Antibody Fv variants against DNA polymerase subunit beta

The target is DNA polymerase subunit beta from the TACK group, possibly a single domain of it: MLKEWRAWVSRIARVVGELVPSPEVYVIGSVVRGDYVGGNDVDILIVSKHVPEDLRGRGVVKALIEERANLPYYHPFEIHVLRPEEVEYYIRRAGSAVIRVK

The starting Fv, with heavy (H:) and light (L:) chains each numbered sequentially, is: VH: EVQLVQSGAEVKKPGSSVKVSCKASGGTFKLYSDSWVRQAPGQGLEWMGAIIPMLGEINYAQKFQGRVTITADESTSTAYMELSSLRSEDTAVYYCARTRGLRPALLYWGQGTLVTVSS VL: NFMLTQPHSVSESPGKTVTISCTRSSGSIGDEEVQWYQQRPGSAPTTVIYENSKRPSGVPDRFSGSIDSSSNSASLTISGLKTEDEADYYCQSYDDSSKSLIFGGGTKLTVL

Computed backbone of the complex, before any changes:
Amino acid sequence: MLKEWRAWVSRIARVVGELVPSPEVYVIGSVVRGDYVGGNDVDILIVSKHVPEDLRGRGVVKALIEERANLPYYHPFEIHVLRPEEVEYYIRRAGSAVIRVK
Amino acid sequence: EVQLVQSGAEVKKPGSSVKVSCKASGGTFKLYSDSWVRQAPGQGLEWMGAIIPMLGEINYAQKFQGRVTITADESTSTAYMELSSLRSEDTAVYYCARTRGLRPALLYWGQGTLVTVSS
Amino acid sequence: NFMLTQPHSVSESPGKTVTISCTRSSGSIGDEEVQWYQQRPGSAPTTVIYENSKRPSGVPDRFSGSIDSSSNSASLTISGLKTEDEADYYCQSYDDSSKSLIFGGGTKLTVL
């Protein structure tokens, strides 16, 4: 699943476009640098000013994206539902290991 | 696809209430939000409010705050709009319309329900 | 809430092109997605444009939508006009501050 992460991210981004207005989608972490070591997660940032501010609401959005994308129960993708003002924190910590896919 | 079927036309007296239903077929209930939009004879479209089951939120247009109640029953995939203290200017066709997820686009529309308020 | 202003009516001949404007009164037109609905007489509205410029399946590509920040407006353009395009057209956006959908006043398109 990690070696095919681009195909899965493309599917996730398509689903995001169906559910979330004005979305931006980023992939961050070691997989972006080609560091494919066991135990690595693929962090996916889903950014929109229209996502809920509260954690419960973001959890519902995340779960619906996972269900609609047909992600298996066990998968390496860490999906983060964020508002625009929160994204800099993640990007800064990732350094150069960031790509924008949507 | 999603189809929305509304309850039939109603004739009401001033001061009474009306409750219009909107039954959805197709789709997963929590993936959609339902708006209520009315149109008086010869007039434009007027948004009344929306229910967002995915988030447990209900939003009302300020003009209707206090007179409109929007509810939903997930087990029957049916949304309801109740408008109280009816006046003659509430005579209109009432539409339910449905968005996908958090998007503001009304992608699916019911057939409309004519509510006539007369003495 | 902001307002969306449309011309009351427009007319044009079959085969020609018409543009219907939708001007936002306060804030930026680009802040929120704009939709366009077609309503034929006696019928419920149907969606012809969503997300500023996207067409639902089954809507012909002679329908197009655009945003212009300089005039703070959205536009619906219909090329190759057909008599079946004669309808009322409404723009719609979202006011995040009141969590409300906002409709324009509607435009009657006559195809002469």

All structures and outcomes reported here come from computational prediction, not from measurement.

1. The first design carries L:p.Tyr94Asn, in CDR-L3, where the tyrosine rests against target His50. With this edit in the sequence, predicted affinity is essentially unchanged, and the starting Fv remains the best design so far. The smaller asparagine only grazes His50, which suggests that the ring contact contributes little in this background.

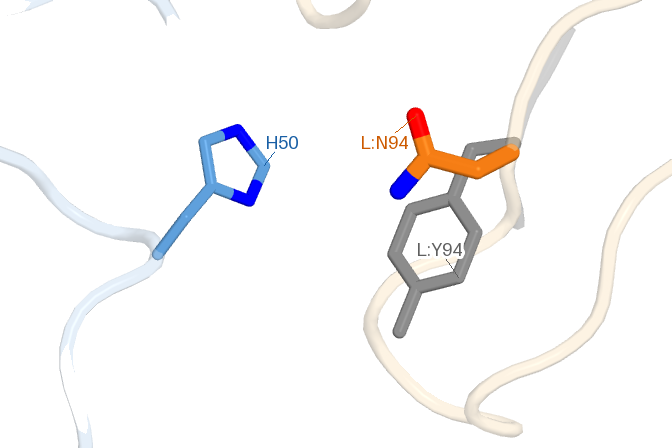
L:p.Tyr94Asn is shown beside target His50, with the old side chain in gray, the new one in orange and target residues in blue. These views use one predicted model apiece and draw its polar contacts as dashes; only those that persist from model to model count as bonds in the text.

2. This design combines H:p.Leu102Met in CDR-H3 with L:p.Glu33Asp in CDR-L1. H:Leu102 forms a backbone-to-backbone hydrogen bond with target Leu19, while L:Glu33 lightly brushes target Pro21 and Ser22. According to the prediction, the variant binds worse than the best design so far, and neither edit is kept. It cannot be placed reliably on the target, so although both edits are chemically conservative, there are no contacts to show which is responsible.

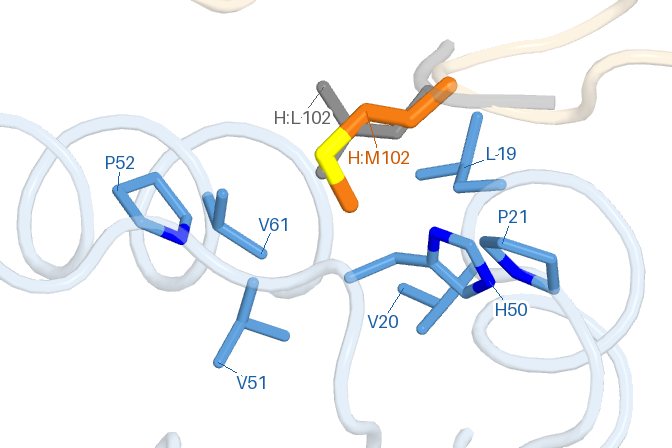
H:p.Leu102Met is shown with target Leu19, Val20, Pro21 and His50.

3. The edits are H:p.Leu55Gln, H:p.Gly101Asp and H:p.Leu102Trp. H:Leu55, in CDR-H2, lies against target Pro52, H:Gly101 just reaches target Leu19, and H:Leu102 bonds to the Leu19 backbone. Of the variant and the best design so far, the better predicted binder is the latter, which is retained. The variant's binding position is uncertain. Adding polarity beside nonpolar target residues could be costly, as could the bulk of tryptophan, but these effects are not separated.

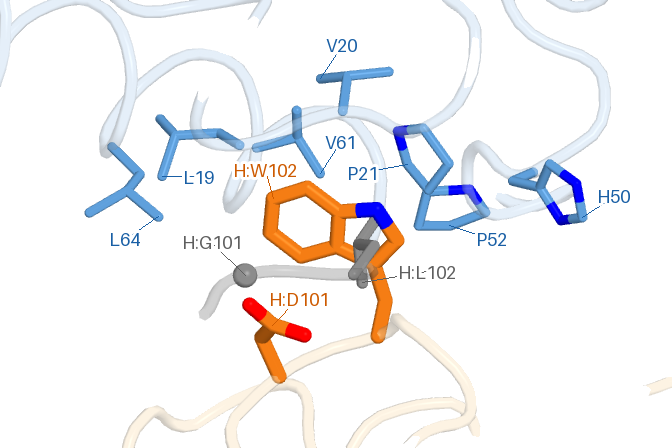
H:p.Leu102Trp and H:p.Gly101Asp are shown with target Leu19, Pro21, His50 and Leu64.

4. L:p.Glu32Asp shortens a CDR-L1 side chain that forms a salt bridge with target Lys49 and a hydrogen bond with target His50. In predicted binding, the comparison with the best design so far is a tie, and the glutamate stays. Aspartate keeps the salt bridge but loses the bond to His50, while neighboring L:Glu33 gains one to target Ser22. The preserved charge and this exchange of hydrogen bonds may explain the even result.

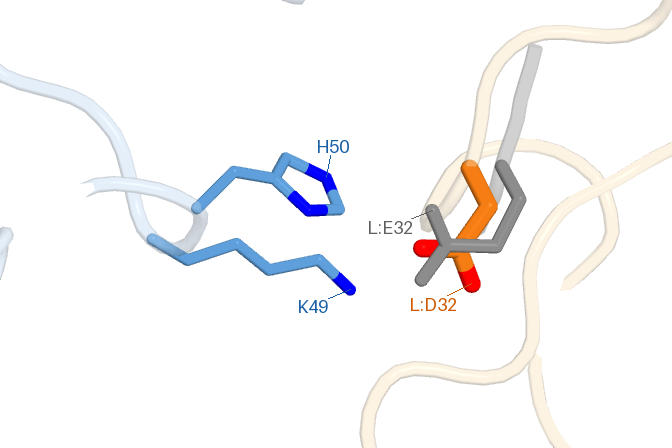
L:p.Glu32Asp is shown with target Lys49 and His50.

5. H:p.Leu102Ile moves the side-chain branch of the residue that pairs with the backbone of target Leu19. Once the edit is in place, affinity is expected to be about the same, so leucine is retained. Isoleucine preserves the backbone bond and contacts target Val20, Pro21 and His50, and H:Arg103 adds contacts with target Glu18 and Leu19. The site appears to accept another aliphatic residue of the same size, though the extra contacts bring no clear benefit.

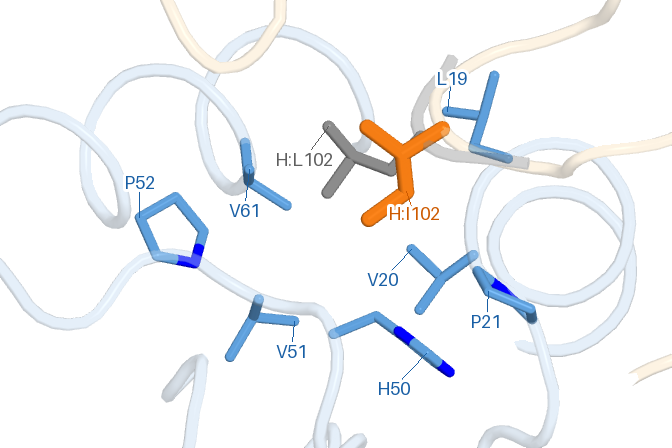
H:p.Leu102Ile is shown with target Leu19, Val20, Pro21 and His50.

6. This design carries H:p.Leu55Phe, H:p.Leu102Asp and H:p.Arg103Glu. The leucines meet target Pro52 and Leu19, respectively. H:Arg103 hydrogen-bonds to the backbone of target Gly17 and Val20 and lies along Val20 and Pro21. The variant is predicted to bind less well than the best design so far and is set aside. No dependable binding geometry emerges. Two new carboxylates plausibly suit this stretch poorly, since it offers nonpolar side chains, backbone carbonyls and acidic Glu18, but the phenylalanine may also contribute.

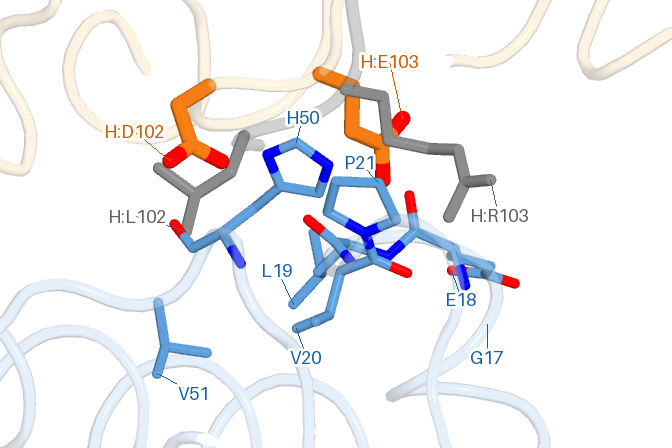
H:p.Arg103Glu and H:p.Leu102Asp are overlaid on the earlier design's pose, near target Gly17 to Pro21 and His50.

7. H:p.Met54Arg replaces a CDR-H2 methionine that sits against Leu64 on a target helix. Of the variant and the best design so far, the better predicted binder is the variant by a wide margin, and the edit is carried forward. The arginine contacts target Val60 instead. Elsewhere, H:Phe29 gains contacts with target Glu18, Leu19 and Arg68, while H:Arg100 eases away from Glu18. No salt bridge appears for the new arginine, so the gain may reflect a shift in fit that brings CDR-H1 onto the target.

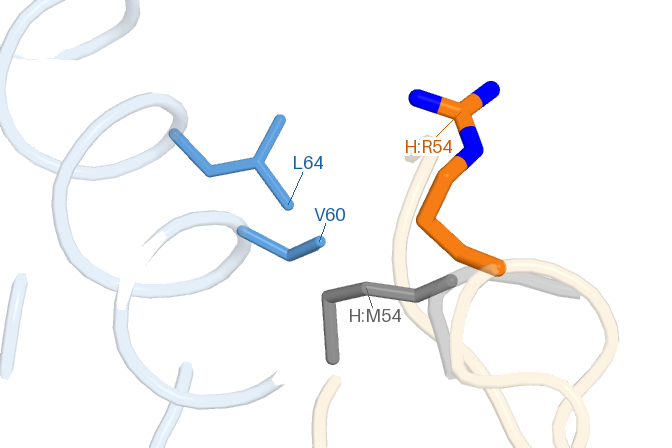
H:p.Met54Arg is shown with target Val60 and Leu64.

8. The edits are H:p.Thr28Ser, H:p.Leu31Ile and H:p.Leu102Tyr. In CDR-H1, H:Thr28 skims target Arg68 and H:Leu31 nestles against target Leu19 and Leu64, while in CDR-H3, H:Leu102 supplies the backbone bond to Leu19. Predicted binding gives a large advantage to the best design so far, and all three edits are dropped. The bound arrangement is unresolved. Tyrosine may be too large for its site, or the branching of isoleucine may disturb the fit against Leu19 and Leu64.

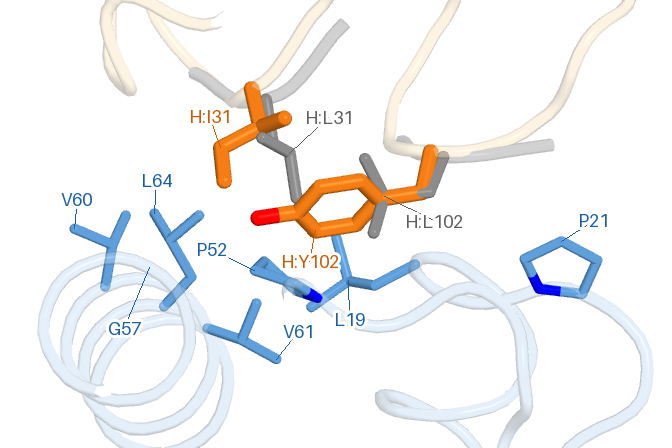
H:p.Leu102Tyr and H:p.Leu31Ile are shown with target Leu19, Pro21, Val61 and Leu64.

9. H:p.Arg100His and H:p.Arg103Ala replace two CDR-H3 arginines. The first has only marginal contact with target Glu18, whereas the second bonds to the backbone of target Gly17 and Val20 and covers Val20 and Pro21. With both edits in the sequence, predicted affinity is higher, and this becomes the best design so far. H:His100 hydrogen-bonds to the Glu18 backbone, and H:Ala103 still meets Pro21. H:Leu102 and H:Pro104 gain contact with target His50 and L:Glu33 bonds to target Ser22, while the H:Leu55 backbone loses a bond to target Arg56. The loop may settle more favorably without the long charged side chains, although neither edit can be credited alone.

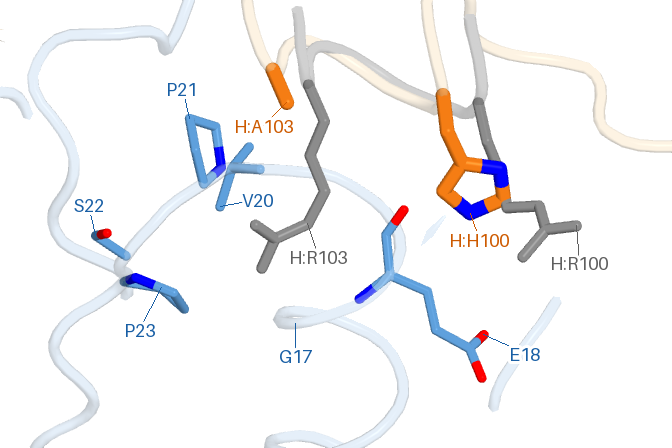
H:p.Arg103Ala and H:p.Arg100His are shown with target Gly17, Glu18, Val20 and Pro21.

10. This design pairs H:p.Phe29Tyr with L:p.Tyr94Asn. H:Phe29 contacts target Glu18, Leu19 and Arg68, and L:Tyr94 contacts target His50. According to the prediction, the variant binds worse than the best design so far, so it is not kept. H:Tyr29 retains Glu18 and Arg68 but loses Leu19, and L:Asn94 makes no consistent contact. L:Glu33 leaves target Ser22, forms a salt bridge with target Lys49 and takes over the His50 hydrogen bond from L:Glu32. Because the light-chain edit is neutral in design 1, the lost hydrophobic contact with Leu19 is the likelier cause, though the backgrounds differ.

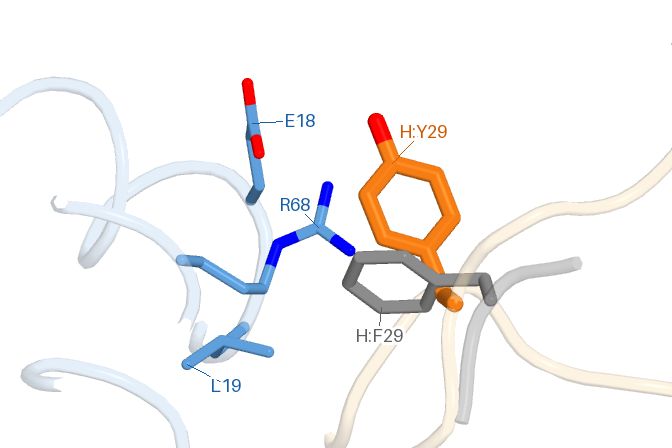
H:p.Phe29Tyr is shown with target Glu18, Leu19 and Arg68.

11. The edits are H:p.Leu55Ser and L:p.Lys99Asp. H:Leu55 now covers target Pro52, Gly57 and Val60. L:Lys99, in CDR-L3, forms a salt bridge with target Glu53 but also lies near positively charged target Arg83. Of the variant and the best design so far, the latter is by far the better predicted binder and remains in place. The variant has no well-defined position on the target. Serine would probably leave the nonpolar patch uncovered, and aspartate could repel Glu53 even while attracting Arg83, so either edit may contribute.

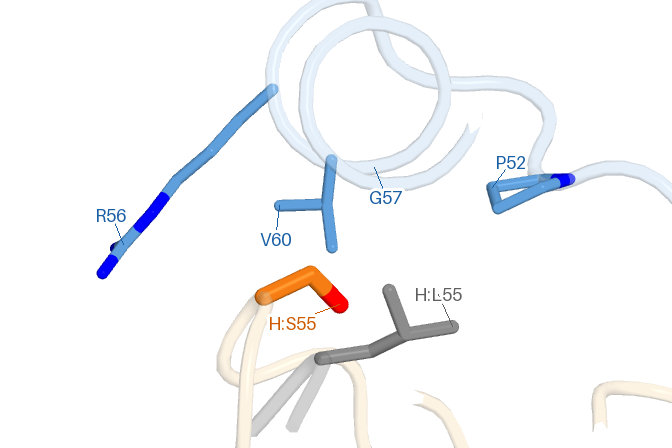
H:p.Leu55Ser is shown with target Pro52, Arg56, Gly57 and Val60.

12. H:p.Ala103Ser adds a hydroxyl to the small side chain touching target Pro21. Against the best design so far, modelled binding comes out roughly level, and alanine stays. Serine keeps the Pro21 contact and makes no hydrogen bond to the target, so the hydroxyl seems to be tolerated without being used.

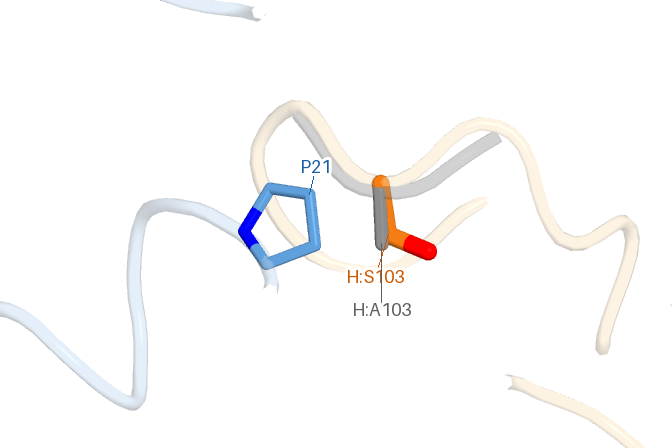
H:p.Ala103Ser is shown with target Pro21.

13. H:p.Leu102Asn replaces a leucine that now contacts target Val20 and His50 as well as bonding to the backbone of target Leu19. Once this edit is in the sequence, predicted affinity is much lower, and leucine is retained. The complex can no longer be modelled with confidence. Asparagine is close to leucine in size and has the same backbone groups, so this single edit suggests that the site needs a hydrophobic side chain, consistent with the tolerance of isoleucine.

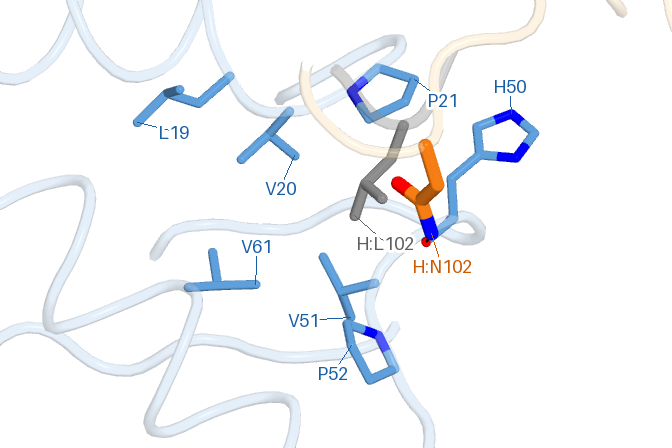
H:p.Leu102Asn is shown with target Leu19, Val20, His50 and Val61.

14. This design combines H:p.Pro104Ile with L:p.Asp96Asn. The CDR-H3 proline rests on target Pro21 and His50, and the CDR-L3 aspartate forms a salt bridge with target Arg83. The variant is predicted to bind about as well as the best design so far and is not adopted. H:Ile104 only brushes His50, H:Leu102 loses its contact with His50, and H:Ala103 loses Pro21. L:Asn96 trades the salt bridge for a hydrogen bond to the backbone of target Lys49. That bond may offset some of the losses, but the contacts do not fully explain the tie.

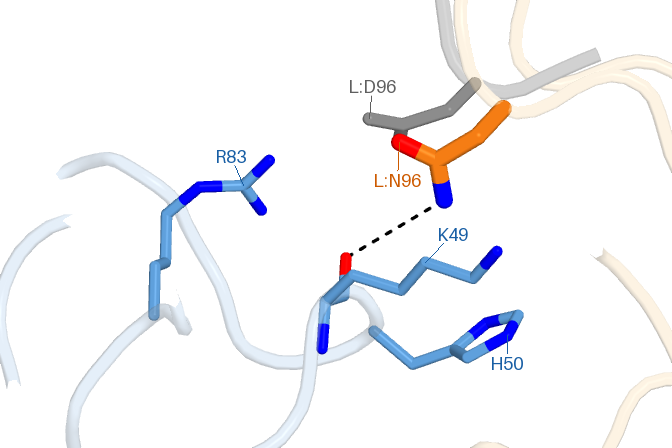
L:p.Asp96Asn is shown with target Lys49, His50 and Arg83.

15. H:p.Leu102Trp and L:p.Tyr94His alter two residues that touch target His50, with the leucine also engaging target Val20 and the Leu19 backbone. Between the variant and the best design so far, the prediction strongly favors the latter, and both edits are discarded. No reliable bound structure is obtained. Since L:Tyr94 can be replaced in design 1, crowding by tryptophan is the more plausible cause, although it is not tested alone.

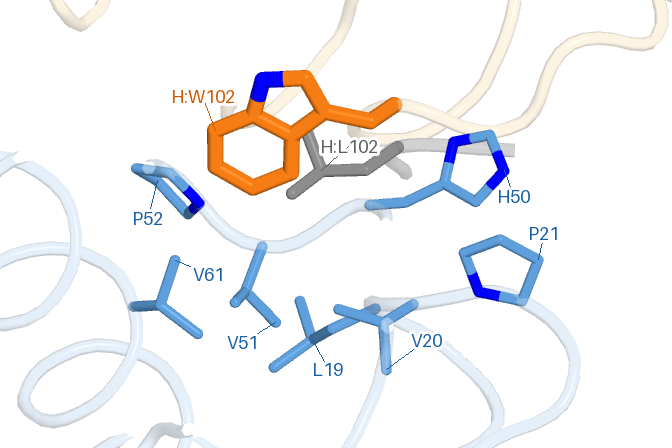
H:p.Leu102Trp is overlaid on the earlier design's pose, near target Leu19, Val20, Pro21 and His50.

16. The edits are H:p.Phe29Leu, H:p.His100Arg and H:p.Ala103Phe. H:Phe29 contacts target Glu18, Leu19 and Arg68, H:His100 bonds to the Glu18 backbone, and H:Ala103 touches target Pro21. In predicted binding against the best design so far, the advantage goes to the variant, and all three edits are kept. H:Phe103 spreads across target Glu18, Leu19, Val20 and Pro21. H:Leu29 retains Leu19 and Arg68, while H:Arg100 only grazes Glu18. H:Leu102 loses its contact with target His50, and L:Lys99 its salt bridge with target Glu53. The broad aromatic contact may outweigh these losses, but its effect is not isolated.

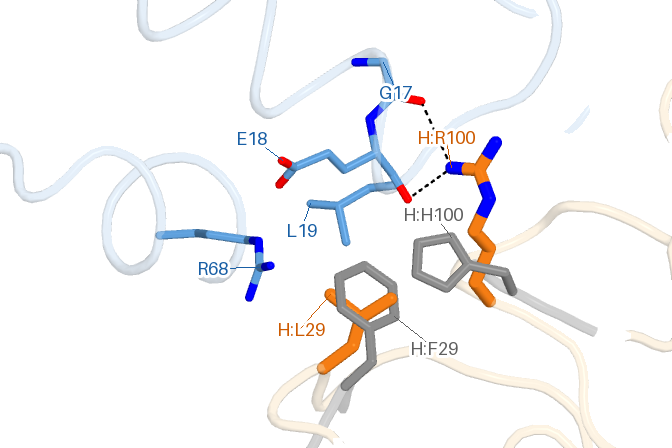
H:p.Phe29Leu and H:p.His100Arg are shown with target Gly17, Glu18, Leu19 and Arg68.

Design 16 is the best overall, with a confidently modelled interface and far better predicted binding than the starting Fv. Its net edits are H:p.Phe29Leu, H:p.Met54Arg and H:p.Arg103Phe, and its sequence is: VH: EVQLVQSGAEVKKPGSSVKVSCKASGGTLKLYSDSWVRQAPGQGLEWMGAIIPRLGEINYAQKFQGRVTITADESTSTAYMELSSLRSEDTAVYYCARTRGLFPALLYWGQGTLVTVSS VL: NFMLTQPHSVSESPGKTVTISCTRSSGSIGDEEVQWYQQRPGSAPTTVIYENSKRPSGVPDRFSGSIDSSSNSASLTISGLKTEDEADYYCQSYDDSSKSLIFGGGTKLTVL

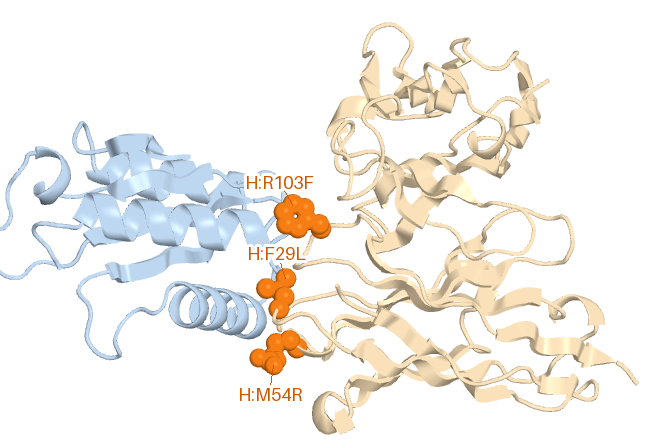
The final complex is shown with the target in pale blue, the binder in pale orange and the side chains that differ from the start as orange spheres.

The predictions favor a binder that covers the nonpolar surface around target Leu19 with hydrophobic heavy-chain residues. H:102 pairs with the Leu19 backbone and is best served by leucine or isoleucine. H:Leu31 contacts target Leu19 and Leu64, H:Leu55 covers target Pro52, Gly57 and Val60, and either leucine or phenylalanine at H:29 reaches Leu19 and Arg68. H:103 is more permissive: alanine and serine perform alike, while the best design lays phenylalanine across target Glu18 to Pro21. Arginine at H:54, against target Val60, gives the only predicted gain traceable to a single edit.

Polar contacts complete the modelled interface. H:Lys30 forms a salt bridge with target Glu67, and target Lys49 is held by the backbone of L:Asp31 and by an acidic side chain at L:32, either glutamate or aspartate. The L:Tyr94 ring on target His50 appears dispensable, at least in the starting background.

The predictions argue most clearly against a polar side chain at H:102. On the weaker evidence of combined edits, they also disfavor aromatic residues or methionine there, acidic residues at H:101 to H:103, polar replacements of H:Leu55, tyrosine at H:29 and charge reversal at L:99.